# Nanobody substitutions at the SycE interface

The target is the type III secretion chaperone SycE from Parachlamydiaceae.

Target sequence: MLIEKDIKKILNQLAGGDAIDVPFEGSDIRVRFLDDASKLSLTTSIYYGGNYIPSSVRRCLSHKSPFSHPSIRTYLSIDEQQYQIYLNYLGHPDVLNQRQLKDLIEEFAQLAEQWRLYLDEHDKNDLVHVRVK

Starting nanobody, numbered sequentially along the chain: EVQLVESGGGLVKPGGSLRLSCAASGFTSSKYASAWFRQAPGKEREFVSKIDSRGSIKYADSVKGRFTISRDNAKNSLYLQMNSLRAEDTAVYYCARYIIVDDVLEMIWGQGTLVTVSS

Computed backbone of the complex, before any changes:
Amino acid sequence: MLIEKDIKKILNQLAGGDAIDVPFEGSDIRVRFLDDASKLSLTTSIYYGGNYIPSSVRRCLSHKSPFSHPSIRTYLSIDEQQYQIYLNYLGHPDVLNQRQLKDLIEEFAQLAEQWRLYLDEHDKNDLVHVRVK
Amino acid sequence: EVQLVESGGGLVKPGGSLRLSCAASGFTSSKYASAWFRQAPGKEREFVSKIDSRGSIKYADSVKGRFTISRDNAKNSLYLQMNSLRAEDTAVYYCARYIIVDDVLEMIWGQGTLVTVSS
């Protein structure tokens, strides 16, 4: 649970133009406004393959989410050079209050953990990989 | 109550210079990031430059070396010095500022000032 003091700190850092790394329940979530200013971005790593990303894991990254009715829309991205898969949120808030930010971060972290568990369950070709915290 | 008002736009020949100003009223704080954006007819609004609360500056690649952002906290004002202007710089220019009011972060926009670069 993020507390009110943490959310206020994040809001102030965002208002100052900073990108913030928020550690929350095993995730390290990068929060920032993009340079076009209207877009709020959250990003966290959900898979690290070491030397490659197995085909079994790649098949999980279809355009169709395996989770029903998430409250937020997200997308995945692959870093083929670093063998990492990221969960991303991109939104266009006109106004961002404490409750909205708190709910967004917590929901994003929950979805990221669901993705990590799902990918680990279907990772048949890499028994040793670094789980991203 | 918080308002941002841009000024300094106009018609200028290629290679010329303009200085845009943005005056804020109703609220003052050096702790917020401030930015310039522009929107050409028929195009999406695009980032031009920003200055964060610590004075760190960023420019879009298309304007680096030609534009200079600055601010005067005592006058609650933001500036954009535009040199070596080109036709593709023709746009409505907006200033923007993040602010926090009652623990709510809000992006405040001005009404814009037109810059036309033409022979």

Every structure and every verdict on binding here comes from computation, not from experiment.

## CDR3 and CDR1

The first mutant, Y98G/D103G, ranks far lower than the starting design. Both substitutions strip side chains from the binder's CDR3. Y98 lies against target A15 and F33 and hydrogen-bonds to the backbone of target A37, while D103 forms a salt bridge with target K8 and a hydrogen bond with target Q98. Glycine can supply none of these side-chain interactions and may also loosen the loop. The mutant has no reliable modelled pose, and this pair alone cannot show which loss matters more.

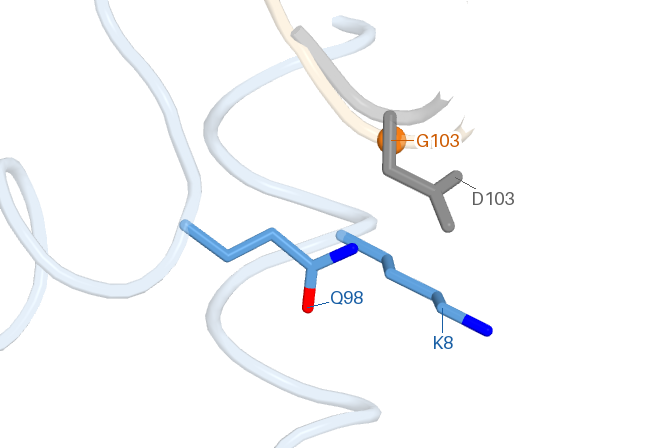
D103G is shown near target K8 and Q98, with the old side chain in gray, the new residue in orange and target residues in blue. Dashes in these pictures mark polar contacts in a single prediction; a bond that most other predictions lack is treated as absent in the text.

For Y32L/V104T, the predicted effect is negative. In the starting design, Y32 of CDR1 touches target A15, and V104 of CDR3 rests on target N97. Leucine replaces a flat ring with a branched aliphatic group, and threonine keeps valine's shape while adding a hydroxyl. The mutant cannot be placed with confidence, so the contacts do not explain the drop.

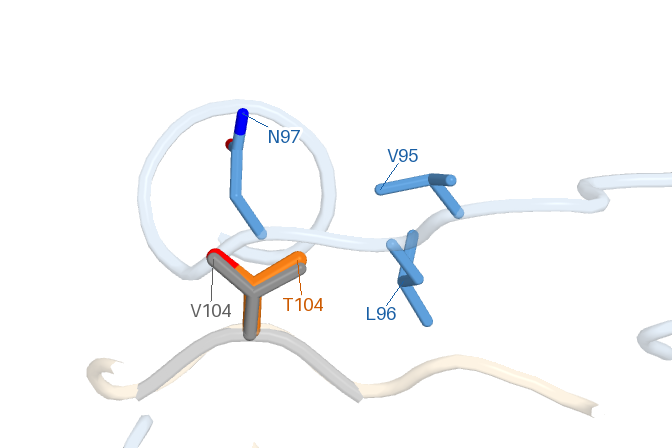
V104T is shown beside target V95, L96 and N97.

Y32L/A33H ranks far below the start. Binder A33 makes a backbone-to-backbone hydrogen bond with target A15 and sits against target G16, at the end of a helix. A rigid, polar imidazole might fit poorly where the main chains come so close. That is only an inference, because the new pose is uncertain and Y32L is also present.

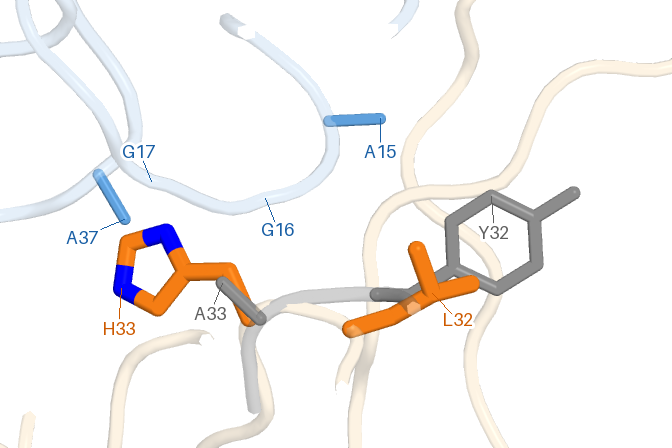
A33H and Y32L appear with target A15, G16, G17 and A37.

Y32W/Y98D has a strongly negative predicted effect. Tryptophan enlarges the binder ring next to target A15. Aspartate puts a short, charged side chain where Y98 covers the nonpolar target residues A15 and F33, which plausibly costs both packing and desolvation. No dependable pose emerges to separate the two effects, and the starting sequence remains the working design.

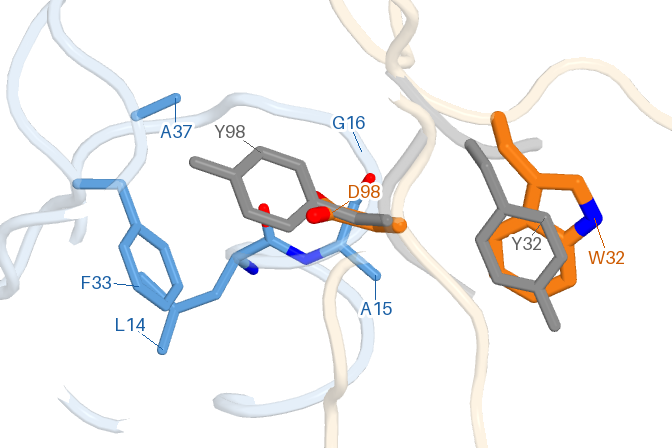
Y98D and Y32W, laid onto the earlier design's pose, are shown with target L14, A15, G16, F33 and A37.

## The target's helix end and acidic loop

K50N, in CDR2, leaves the ranking about level. The lysine forms a salt bridge with target D35, which the shorter, neutral asparagine hardly reaches. Elsewhere, binder Y98 and M107 gain packing against target A37, binder E106 loses its contact with target V95, and binder K58 comes near the like-charged target R32. The salt bridge either contributes little or is offset by these shifts. K50 stays.

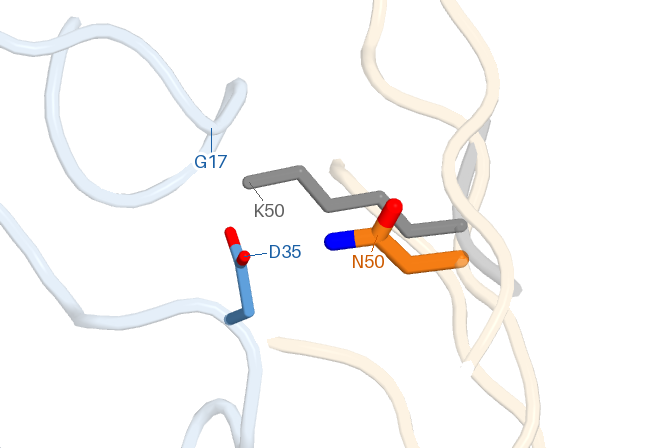
K50N is shown with target G17 and D35.

With A33L, the design ranks higher. This CDR1 position keeps its backbone hydrogen bond to target A15, and its packing moves from target G16 to G17. Binder M107 also picks up contact with target A37. The longer nonpolar side chain probably fills space beyond the helix end without disturbing the main-chain pairing. A33L enters the working design.

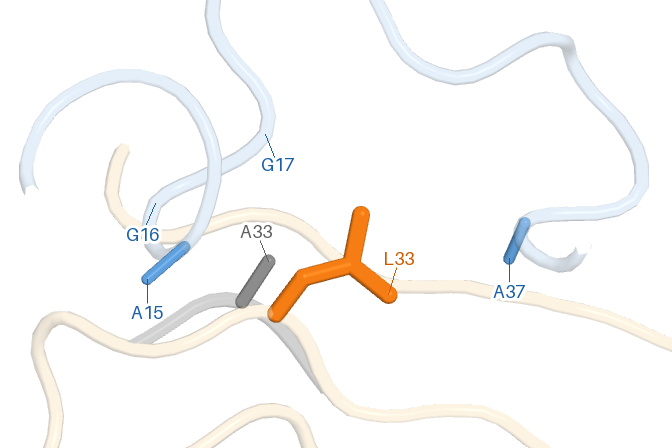
A33L is shown among target A15, G16, G17 and A37.

The predicted effect of K31Q/K50N is neutral. K31 in CDR1 only grazes target G16, and glutamine there makes no lasting contact. Binder N50 again gives up the salt bridge to target D35, and binder L105 loses its packing on target L14. Neither lysine appears essential, but the working design keeps both.

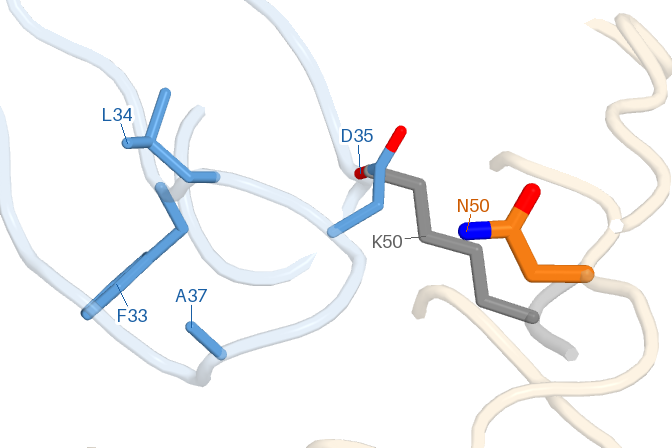
K50N appears alongside target F33, L34, D35 and A37.

## Along the target helix

D103Y/M107Y ranks far lower than the working design. Tyrosine at binder position 103 removes the charge that pairs with target K8, although it also ends a possible repulsion from target E4. At binder position 107, a rigid ring replaces the flexible methionine lying against target A37. Either ring could crowd CDR3, but the modelled complex is too uncertain to tell. Both substitutions are dropped.

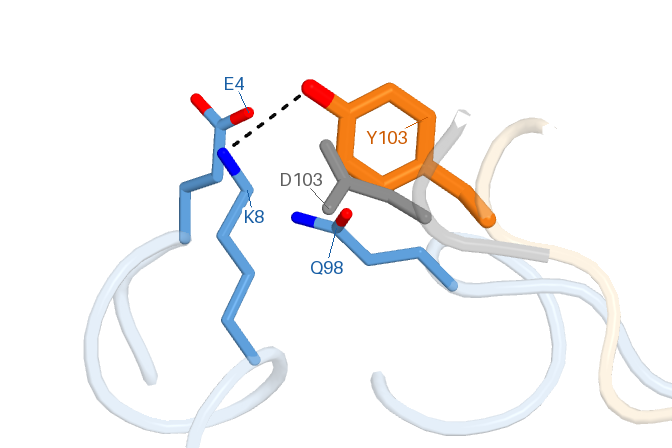
D103Y is shown with target E4, K8 and Q98.

Y32N has a positive predicted effect. Asparagine touches target A15 just as tyrosine does, so the contacts offer no clear reason for the gain. This CDR1 position evidently does not need a ring, and a small polar side chain may sit more comfortably there. The working design now carries Y32N/A33L.

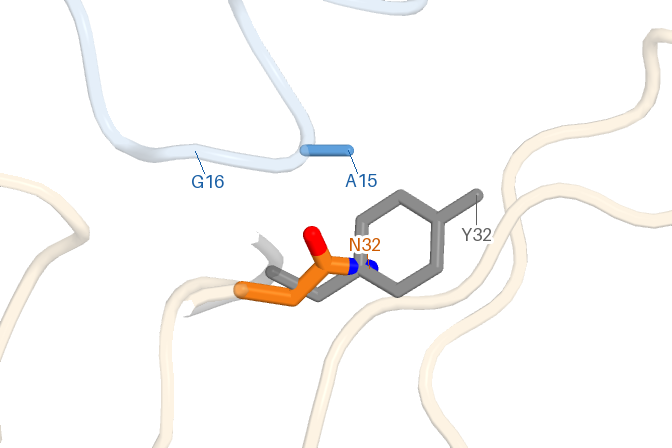
Y32N is shown next to target A15 and G16.

K58R/I100Y ranks lower and is set aside. In CDR2, arginine preserves the salt bridge with target D35 and adds packing against it. In CDR3, I100 covers target L11, N12 and A15, whereas tyrosine retains only L11 and N12. Binder Y98 gains packing on target A37, but binder D103 and V104 lose theirs on target K8 and N97, respectively. The pattern suggests that the larger ring displaces CDR3, though neither substitution is tested alone.

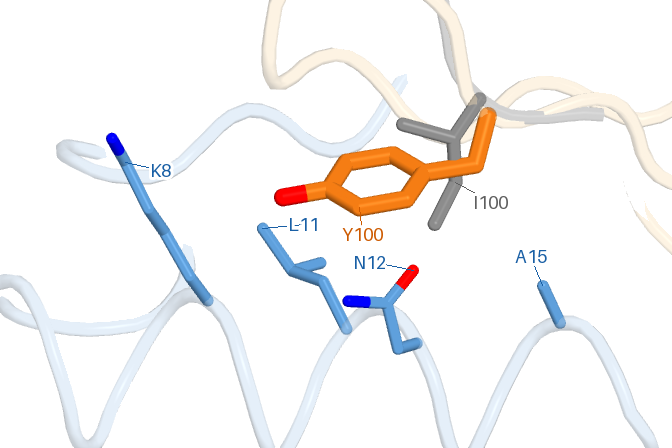
I100Y is shown against target K8, L11, N12 and A15.

## The target loop from D94 to N97

For V104T/M107L, the predicted effect is positive. Binder T104 keeps valine's contact with target N97 and offers that amide a more polar neighbour. Binder M107 only brushes target A37 and D94 at this stage, while L107 forms a backbone-to-backbone hydrogen bond with D94. This extends the main-chain pairing already made between binder L105 and target L96.

The added bond may outweigh the packing lost between binder I100 and target N12 and between binder L105 and target L11. The substitutions share the credit, and both join the working design.

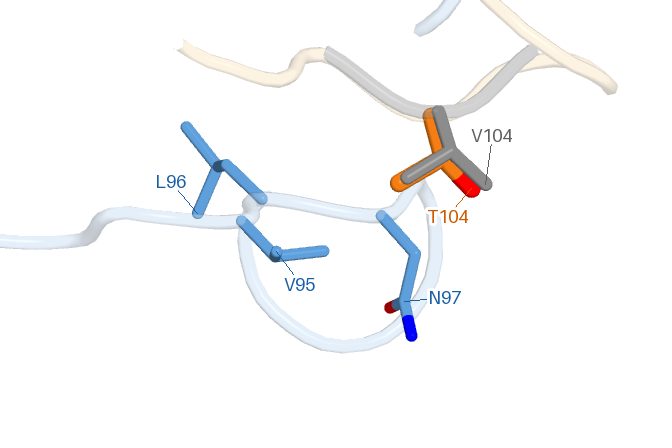
V104T appears with target V95, L96 and N97.

## Charged positions in CDR2 and CDR3

S53R/E106R ranks higher. In CDR2, R53 keeps serine's main-chain hydrogen bond and packing with target G16, and trades a further bond to the G16 backbone for one to the backbone of target N12. Arginine's length probably allows this reach along the helix. In CDR3, R106 rests on target V95 as glutamate does, while binder L105 loses contact with target L14. The added positive charge may also suit a site rich in aspartates, although neither arginine forms a salt bridge. Both are carried forward, with their separate contributions unknown.

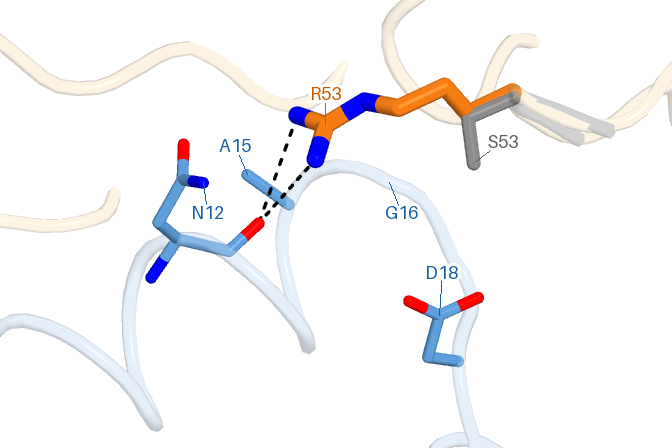
S53R is shown with target N12, A15, G16 and D18.

R54K makes little difference to the ranking. Binder R54 forms a salt bridge with target D18, and lysine keeps the charge but makes only a glancing contact. A nearby positive charge may be enough, or the pair may simply contribute little. R54 is retained.

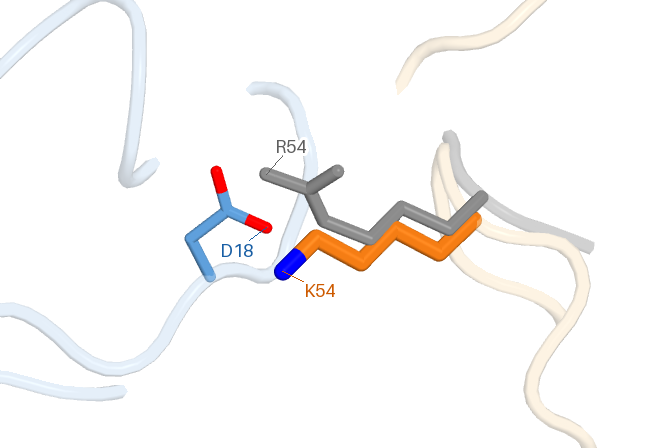
R54K is shown near target D18.

With D52E, the predicted effect is neutral. The CDR2 aspartate skims target G16 and G17, whereas the longer glutamate settles against G17, and binder L33 gains contact with target G16. The extra packing brings no evident benefit, perhaps because a more flexible charged side chain costs more to hold in place. The working design keeps D52.

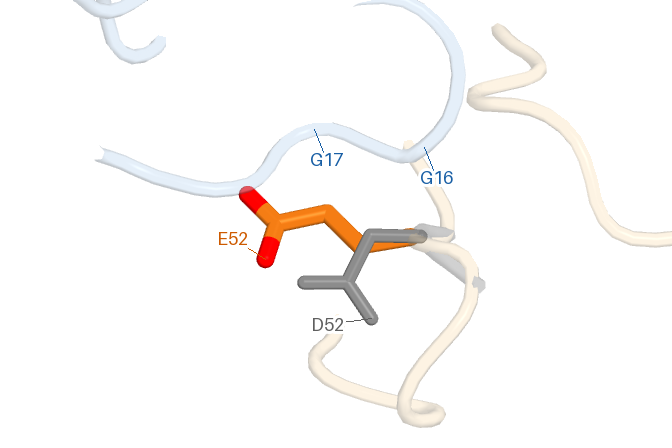
D52E is shown beside target G16 and G17.

D103G on its own ranks about the same as the working design. The salt bridge to target K8 and the hydrogen bond to target Q98 disappear, leaving faint contacts with target L11, N97 and Q98. In possible compensation, the like-charge approach to target E4 is gone and binder L105 regains packing on target L11. D103 stays. Its apparent dispensability points to Y98G as the likelier cause of the first mutant's fall, although the surrounding sequence has changed since then.

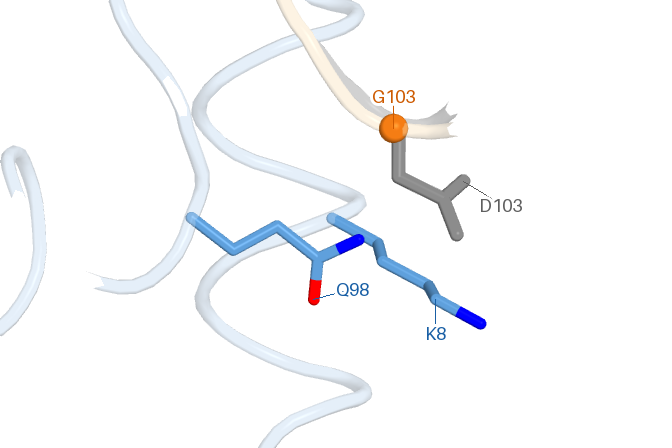
D103G appears with target K8 and Q98.

## The whole interface

The best design overall carries Y32N/A33L/S53R/V104T/E106R/M107L. It ranks far higher than the start, and its interface is predicted with confidence.

Final sequence: EVQLVESGGGLVKPGGSLRLSCAASGFTSSKNLSAWFRQAPGKEREFVSKIDRRGSIKYADSVKGRFTISRDNAKNSLYLQMNSLRAEDTAVYYCARYIIVDDTLRLIWGQGTLVTVSS

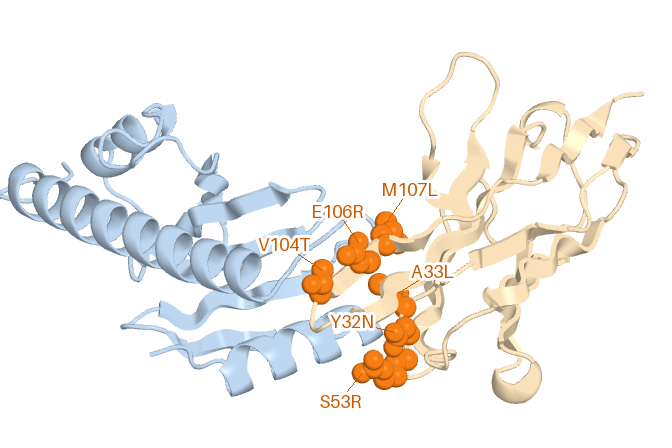
The final complex is shown with the target in pale blue, the binder in pale orange and the side chains that differ from the start as orange spheres.

The predictions favor a binder that covers the nonpolar patch around target L11, A15 and F33. Binder L33, Y98, I100 and L105 do this together. Leucine is preferred to alanine at position 33, and the paired substitutions argue for keeping tyrosine at 98 and a branched aliphatic residue at 100. Framework F37 and F47, which like L105 are never varied, lie against the target loop from D35 to S38.

Hydrogen bonds to the target's backbone surround this patch. Binder positions 33 and 53 pair with target A15 and G16, and positions 105 and 107 pair with target L96 and D94. The favored side chains around these bonds are a small polar asparagine at 32, threonine at 104 together with leucine at 107, and arginines at 53 and 106 as a pair. Individual salt bridges seem to matter less, since those from binder positions 50, 54 and 103 can each be lost with little predicted change.

The predictions argue most consistently against replacing binder Y98 with glycine or aspartate. Rings introduced at 33, 100, 103 or 107, and leucine or tryptophan at 32, also warrant caution, though each occurs only in lower-ranking double mutants and none is isolated as the cause.